# Nanobody substitutions against a halobacterial output domain

The site on this halobacterial output domain-containing protein from Natronococcus poses a problem of mixed chemistry. Threonines, asparagines and charged groups lie among a few hydrophobic side chains, so a binder must cover the nonpolar surface while satisfying the polar groups it buries. All complexes described here are modeled, and all binding outcomes are predictions rather than measurements.

Target sequence: MGSEQVIQDVQSYETPTTSVVRAVAELEETDITELEPLYEAIDTNALNVLLDAPGTQIEVTFEYGEYLITVTNGGELTVEECEFTRNPGENPRR

Starting nanobody: QVQLQESGGGLVQPGGSLRLSCAASGTSYSFDLMGWYRQAPGKERELVASIDGRGSTLYAESVEGRFTISRDNVKNTLYLQMNSLKPEDTAMYYCRDLITQSWGQGTQVTVSS

Predicted starting complex, target first:
């Protein structure tokens, strides 16, 4: 079972890209700069532009390291561990 | 690739002020979450301040109230206004794009009487 974090109204003062890296860094208990570079998982400029769009509901889901990230233009951010990348018996390490 | 070039460092007396600049350029350049880091001799590099594309800022406790990070999105330039400088602020200061993890070359700030 993965971890979840829901952030509403985050877009009012920071970019979606900032919200994602801060949320993952908090879960990893590390600095943003110790993470796998987010731009290698998704085009960060494209993410910011898409989620700034008015008028329609947009949800973007992508893998980032060991996490599955879901972010919406309504300000919702969910971070889940990617459980289906590992069988429980193969990798007890974390 | 983003390219970062710092300027504005120098020698200043305690209580003085300096303003650092960082020009950002490149073909894959985002100019989103940006930061200033510093490294004093014999110490590890530490985050001083960060700012993102919407102007959201974060400061290290040691500089809060004295330093101000800002950006000019037309010139793609990041700034650090440093006021009330102390000897412990002496360090090499680096601009960094925190998304691409690119570093600038650094600019030396020396606070000494």
């Amino acid at each position: 079972m993965g971890s979840e974090q829901v952030i509403q109204d985050v877009q009012s003062y920071e970019t979606p890209t900032t919200s994602v890296v801060r949320a993952v860094a908090e879960l990893e208990e590390t600095d943003i700069t110790e993470l796998e570079p987010l731009y290698e998982a998704i085009d960060t400029n494209a993410l910011n532009v898409l989620l700034d769009a008015p008028g329609t509901q947009i949800e973007v889901t992508f893998e980032y390291g060991e996490y599955l990230i879901t972010v919406t233009n309504g300000g919702e951010l969910t971070v889940e561990e990617c459980e289906f990348t590992r069988n429980p018996g193969e990798n007890p390490r974390r | 690739q983003v390219q970062l070039q710092e300027s504005g460092g120098g020698l200043v007396q305690p209580g003085g002020s300096l303003r650092l600049s960082c020009a950002a350029s490149g073909t894959s350049y985002s100019f989103d979450l940006m930061g200033w880091y510093r490294q004093a001799p014999g110490k590890e590099r530490e985050l001083v301040a960060s700012i993102d594309g919407r102007g959201s800022t974060l400061y290290a406790e040691s500089v809060e109230g004295r330093f101000t990070i800002s950006r000019d999105n037309v010139k793609n330039t990041l700034y650090l206004q440093m006021n009330s400088l102390k000897p412990e602020d002496t360090a090499m200061y680096y601009c960094r794009d925190l998304i691409t993890q690119s570093w600038g070359q650094g600019t030396q700030v020396t606070v000494s009487s």

Residues are numbered sequentially along each chain, not by an antibody scheme. Substitutions are always in the binder, and each variant is built on and compared with the current lead, initially the starting nanobody.

## CDR1 and CDR2

The first variant combines Leu33→Phe and Leu58→Ile. Leu33 grazes target Thr18, Val21, Arg22 and Ile32, while Leu58 has no stable partner. A first look at the prediction suggests that the pair hurts binding. No reliable complex emerges, although the phenyl ring may be too bulky for this spot.

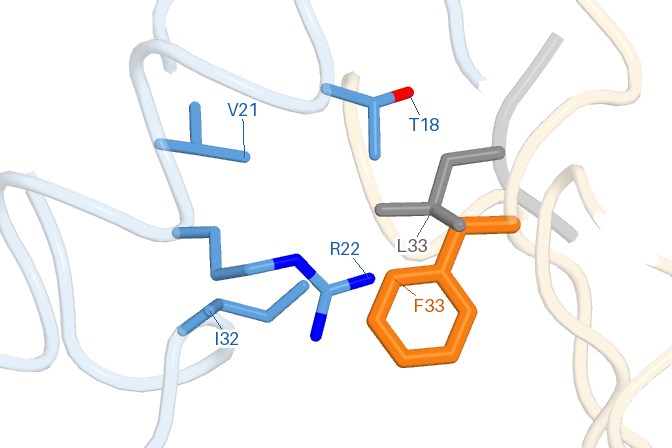
Leu33→Phe beside target Thr18, Val21, Arg22 and Ile32, with the old side chain gray, the new one orange and target residues blue. Throughout, dashed lines are the polar contacts of just the one model drawn; the discussion ignores those that don't recur across predictions.

Asp32→Arg, Leu33→Pro and Ser56→Gly come next. Asp32 hydrogen-bonds to target Thr15 and Asn48, Leu33 makes the same light contacts, and Ser56 rests on target Tyr13 and Glu14. Predicted binding deteriorates sharply, and the binder's placement is uncertain. Arginine reverses a charge while proline and glycine alter backbone flexibility, so any of them could disturb the loops.

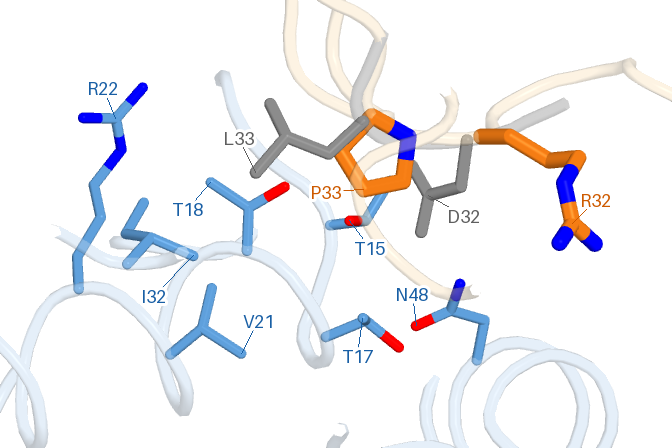
Asp32→Arg and Leu33→Pro, overlaid on the lead's pose, near target Thr15, Thr18 and Asn48.

Met34→Val and Ser56→Ala change one residue with no lasting target contact and one that lies against target Tyr13 and Glu14. Swapping them in is expected to leave a weaker binder. The model settles on no clear arrangement. Position 34 usually faces the nanobody core, so valine might act indirectly.

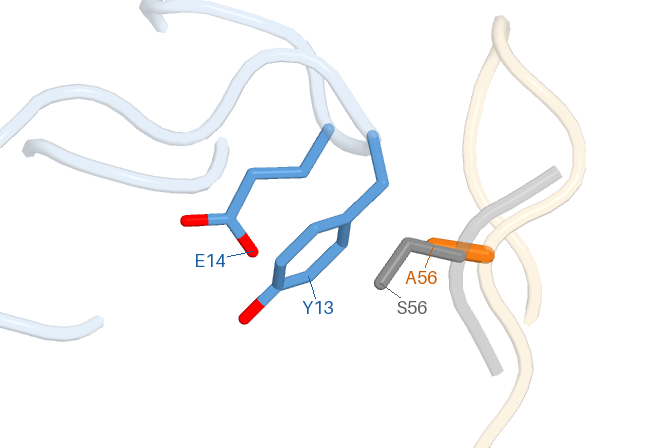
Ser56→Ala beside target Tyr13 and Glu14.

Ser50→Lys is paired with Asp52→Ser. Ser50 has no consistent partner, whereas binder Asp52 hydrogen-bonds to target Thr18 and the Thr15 backbone, despite lying against the like-charged target Glu14. The model estimates that binding is greatly diminished and offers no dependable pose. Lost hydrogen bonds may outweigh any relief of repulsion, or lysine may crowd the interface.

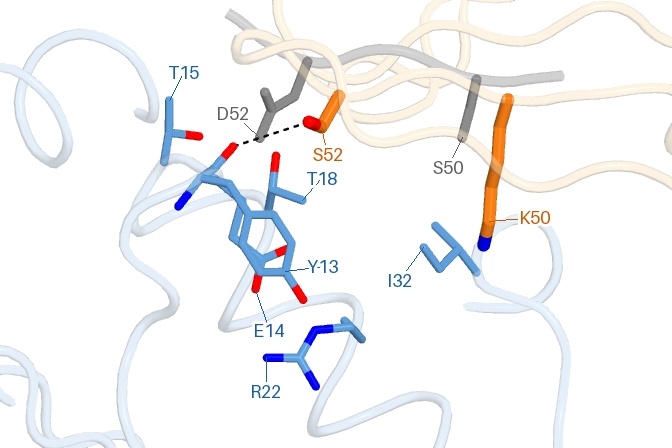
Asp52→Ser and Ser50→Lys near target Glu14, Thr15, Thr18 and Arg22.

## CDR3 and the target's Leu35–Tyr39 stretch

Leu58→Lys and Gln101→Asn alter an unengaged leucine and a glutamine that hydrogen-bonds to the backbone of target Leu35. In the prediction they appear to hurt binding, and the docking is unresolved. The shorter amide may miss the backbone, and lysine may be repelled by target Arg22.

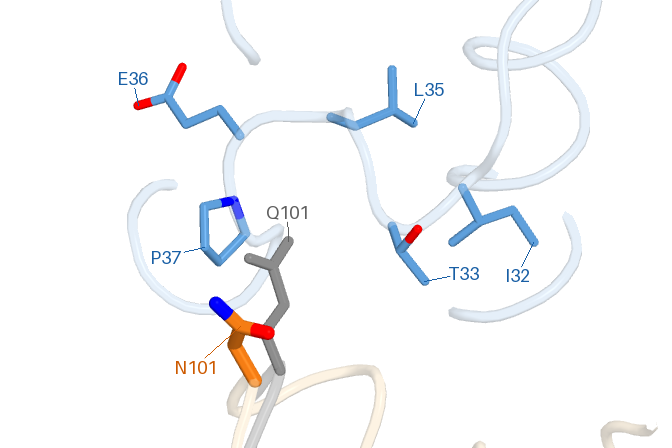
Gln101→Asn near target Thr33, Leu35 and Pro37.

The next variant carries Tyr29→Phe and Thr100→Arg. Tyr29 makes no persistent contact, and Thr100 leans on target Tyr39. Predicted binding improves markedly, and this variant becomes the current lead.

Phe29 remains unengaged, while Arg100 keeps the Tyr39 contact. Binder Leu33 now meets target Thr18, binder Tyr37 meets target Thr33, and binder Arg96 shifts its hydrogen bond to the Thr33 backbone. A long cationic side chain plausibly suits both an aromatic ring and an acidic target, though Phe29 may also contribute.

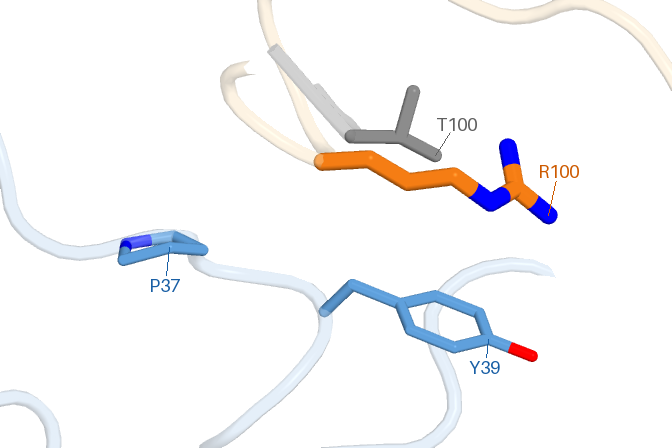
Thr100→Arg beside target Pro37 and Tyr39.

Asp52→Leu, Ser56→Ala and Gln101→Tyr follow. Binder Asp52 bonds to target Thr15 and Thr18, and Ser56 touches target Tyr13 and Glu14. Gln101 now bonds to the target backbone at Ile32 and Leu35 and contacts Thr33 and Pro37. These substitutions are expected to give a much weaker binder, with no well-defined complex. Leucine cannot replace the aspartate's hydrogen bonds, and tyrosine may be too large.

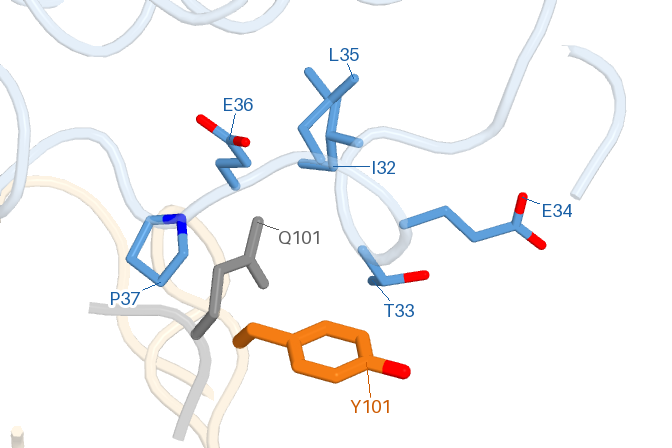
Gln101→Tyr near target Ile32, Thr33, Leu35 and Pro37.

## The polar patch around target Glu14 and Thr15

Ser30→Trp and Ser56→Arg replace a serine that hydrogen-bonds to target Asn45 and another that sits on target Tyr13 and Glu14. The model estimates a large drop in binding and cannot place the binder reliably. Both new side chains may be too big for the available space.

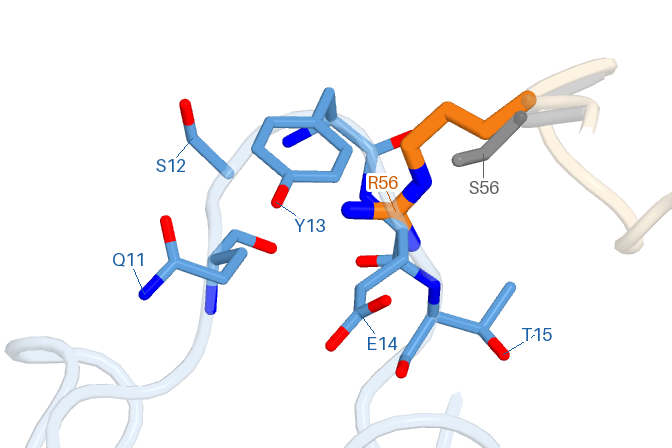
Ser56→Arg, overlaid on the lead's pose, near target Tyr13 and Glu14.

Gly53→Ser accompanies Leu98→Val. Gly53 brushes target Thr15, and Leu98 lies against target Ile32 and Thr33. The calculation suggests that the pair hurts binding severely, leaving the pose in doubt. Serine may strain the CDR2 turn, and valine may fall short of target Ile32.

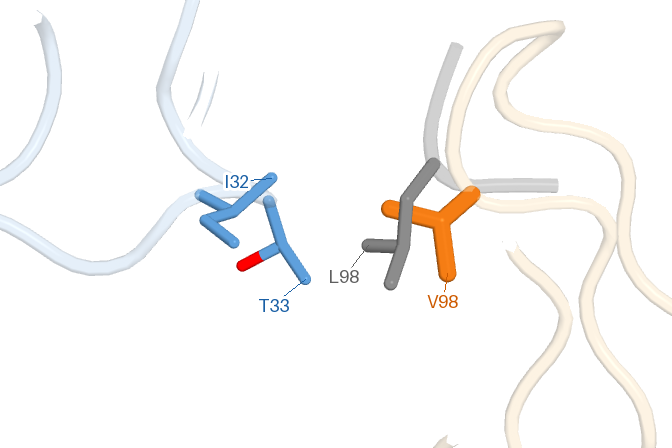
Leu98→Val beside target Ile32 and Thr33.

Asp52→Asn and Arg54→Gln neutralize neighboring charges. Binder Asp52 bonds to target Thr15 and Thr18. Arg54 lies along target Tyr13 to Thr15, hydrogen-bonds to the target backbone at Ser12 and Glu14, and forms a salt bridge with the target's own Asp52. Predicted binding deteriorates steeply, without a trustworthy complex. Neutral amides cannot supply that salt bridge and probably make weaker hydrogen bonds.

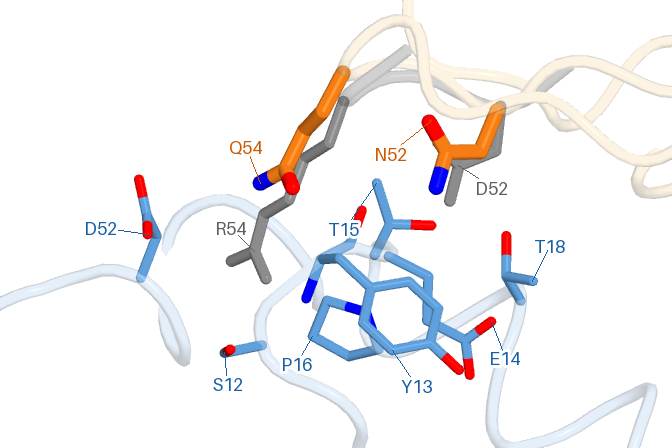
Arg54→Gln and Asp52→Asn, overlaid on the lead's pose, near target Ser12, Glu14, Thr15 and Asp52.

Asp32→Lys and Ser56→Pro remove hydrogen bonds to target Thr15, Thr17 and Asn48 and alter the residue against target Tyr13 and Glu14. Swapping them in is predicted to leave a far weaker binder, whose orientation is unclear. Lysine cannot accept hydrogen bonds as aspartate does, and proline may distort CDR2.

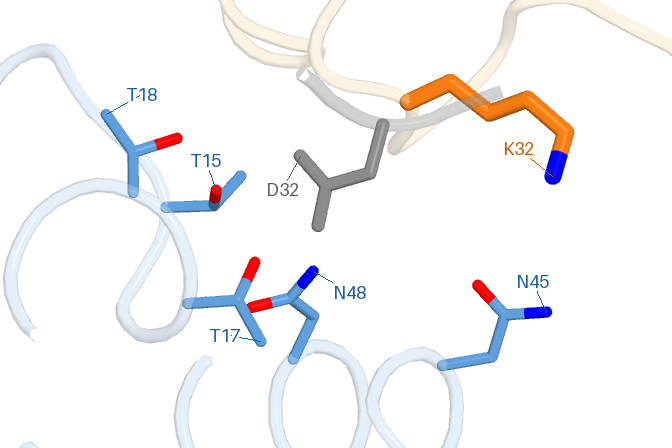
Asp32→Lys near target Thr15, Thr17 and Asn48.

## The surface from target Tyr13 to Arg22 and Tyr39

Ser28→Ile changes a residue with no regular partner, and Arg100→Thr restores the original residue against target Tyr39. The model estimates diminished binding. Ile28 is unengaged and Thr100 still touches Tyr39, but binder Trp103 loses contact with target Thr33. Because Phe29 is retained, this points to a benefit from Arg100, although Ile28 confounds the comparison.

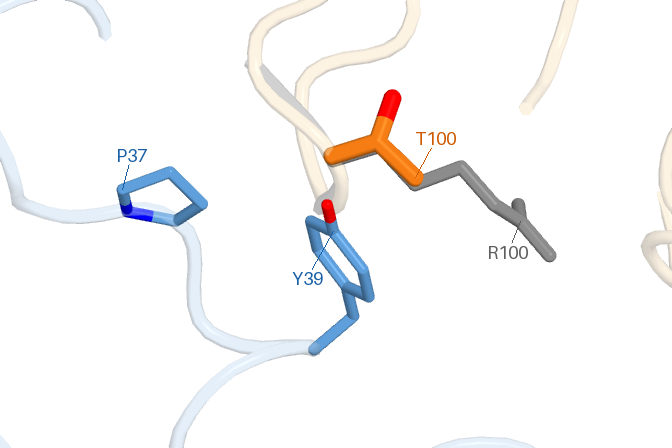
Arg100→Thr beside target Pro37 and Tyr39.

Asp52→Pro and Arg54→Gln again change the binder residues that bond to target Thr15 and Thr18 and bridge to target Asp52. They appear to hurt predicted binding badly, and no convincing pose results. Both sets of polar contacts are probably lost, and proline also constrains the loop.

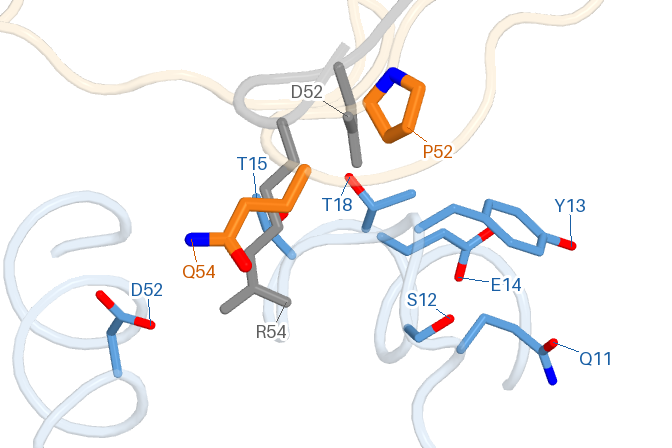
Arg54→Gln and Asp52→Pro near target Glu14, Thr15, Thr18 and Asp52.

Leu58→Glu and Gln101→Gly replace the unengaged leucine and the glutamine that bonds to the target backbone at Ile32 and Leu35. Predicted binding improves, making this the current lead.

Glu58 forms a salt bridge with target Arg22, while Gly101 only skims target Pro37. The new ion pair is the likeliest source of the gain and fits the earlier results with isoleucine and lysine, neither of which can form it. The glutamine's hydrogen bonds prove dispensable in this context.

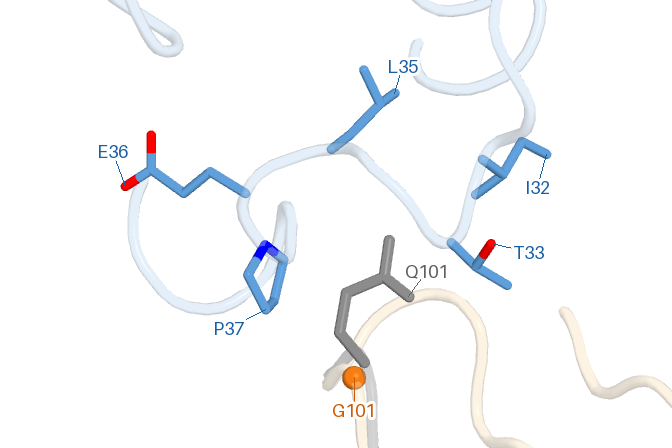
Gln101→Gly near target Ile32, Leu35 and Pro37.

Asp32→Asn and Asp52→Ile remove binder carboxylates that bond, respectively, to target Thr15, Thr17 and Asn48 and to target Thr15 and Thr18. The result is expected to be a much weaker binder, and its position is poorly defined. Isoleucine probably leaves the threonines without a polar partner, though Asn32 may add to the loss.

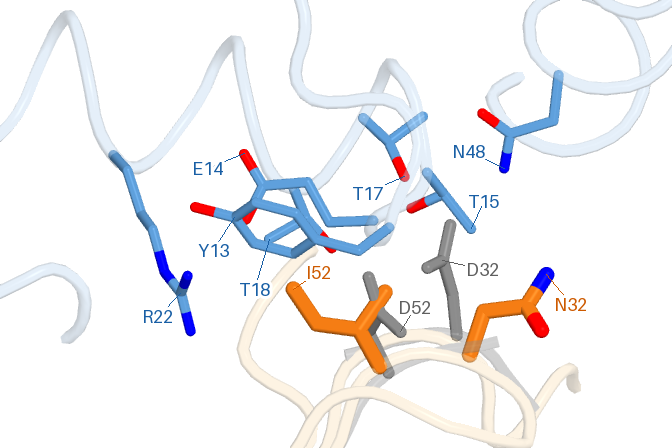
Asp52→Ile and Asp32→Asn, overlaid on the lead's pose, near target Thr15, Thr17, Thr18 and Asn48.

Glu58→Ile, Ile99→Leu and Arg100→Thr are tested together. Glu58 pairs with target Arg22, and Arg100 rests on target Tyr39. Ile99 contacts target Thr17, Val21 and Thr44 and makes main-chain hydrogen bonds with target Leu38 and Tyr39. The model estimates reduced binding. Leu99 preserves these contacts and adds packing with Leu38, and Thr100 still meets Tyr39, but Ile58 has no partner. The lost charges are therefore the more likely cause.

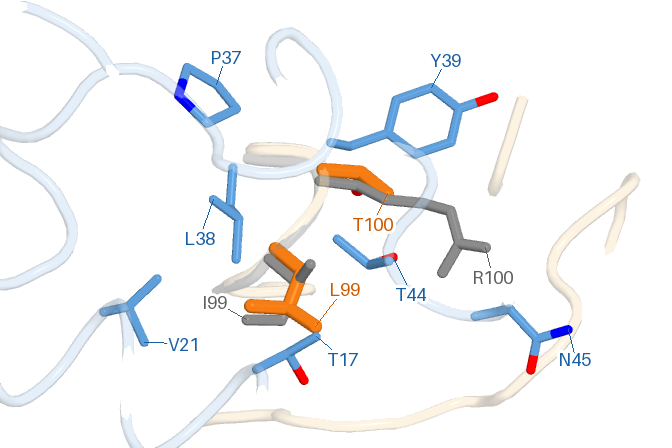
Ile99→Leu and Arg100→Thr near target Thr17, Val21, Leu38, Tyr39 and Thr44.

Glu58→Leu and Arg100→Thr restore the starting residues facing target Arg22 and Tyr39. In the prediction they appear to hurt binding greatly, and no firm pose is found. Phe29 and Gly101 thus do not sustain the gains by themselves, which supports a role for one or both charged residues.

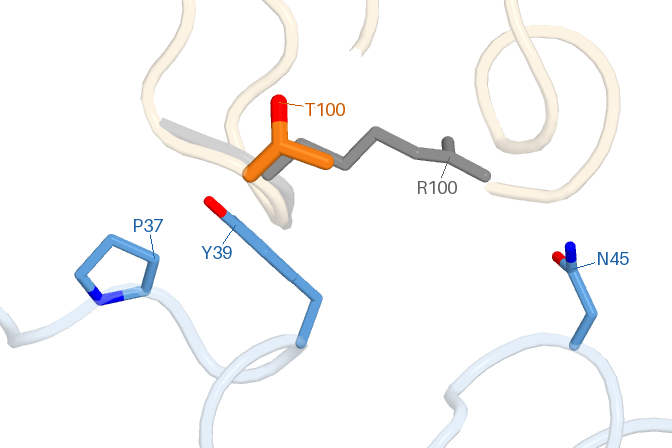
Arg100→Thr near target Pro37, Tyr39 and Asn45.

Ser56→Ala, Arg96→Asn and Arg100→Lys form the next variant. Ser56 touches target Tyr13 and Glu14, Arg96 contacts target Thr33 and bonds to its backbone, and Arg100 lies on target Tyr39. Predicted binding improves, and all three substitutions are carried forward.

Ala56 keeps only the Tyr13 contact, Asn96 is marginal at Thr33, and Lys100 stays on Tyr39. Binder Asp52 gains a hydrogen bond to target Thr15, while binder Asp32 loses its bonds to target Thr15, Thr17 and Asn48. These contacts do not readily explain the gain. Ala56 also appears in two losing variants, so its effect may depend on the accompanying changes.

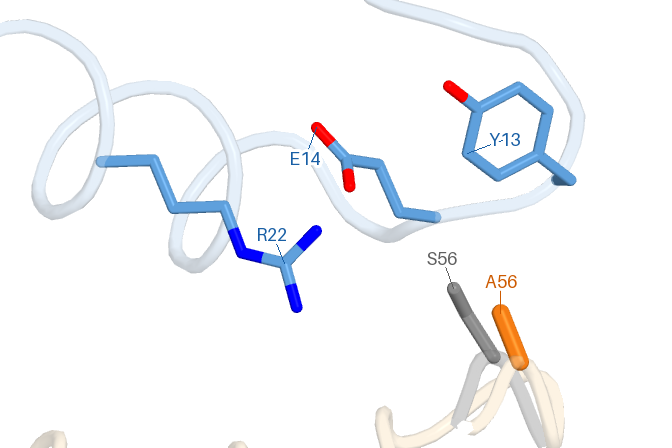
Ser56→Ala near target Tyr13, Glu14 and Arg22.

## The complex as a whole

This last lead is the best design overall, with a confidently modeled interface and far better predicted binding than the start. It carries Tyr29→Phe, Ser56→Ala, Leu58→Glu, Arg96→Asn, Thr100→Lys and Gln101→Gly.

Final nanobody: QVQLQESGGGLVQPGGSLRLSCAASGTSFSFDLMGWYRQAPGKERELVASIDGRGATEYAESVEGRFTISRDNVKNTLYLQMNSLKPEDTAMYYCNDLIKGSWGQGTQVTVSS

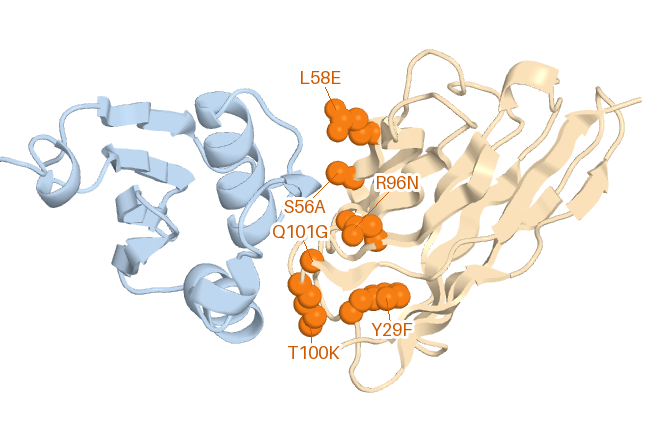
The final complex, with the target pale blue, the binder pale orange and side chains that differ from the start as orange spheres.

Since every variant changes several residues, preferences at single positions remain inferences. In CDR2, the predictions favor binder Asp52 against target Thr15 and Thr18, Arg54 against the target backbone and target Asp52, and a carboxylate at 58 facing target Arg22. In CDR3, they favor aliphatic residues at 98 and 99 over target Ile32 and Val21, main-chain pairing from 99 to target Leu38 and Tyr39, and arginine or lysine at 100 on that tyrosine. Binder Ser30, Leu33, Tyr37 and Trp103 complete the interface, while serine or alanine fits at 56 and glycine is tolerated at 101.

The predictions disfavor replacing binder Asp52 or Arg54, removing the charges at 58 and 100, and placing bulky residues or proline at 33 or 56. Every variant that replaces binder Asp32 also fares poorly, although its hydrogen bonds to the target are absent from the final model.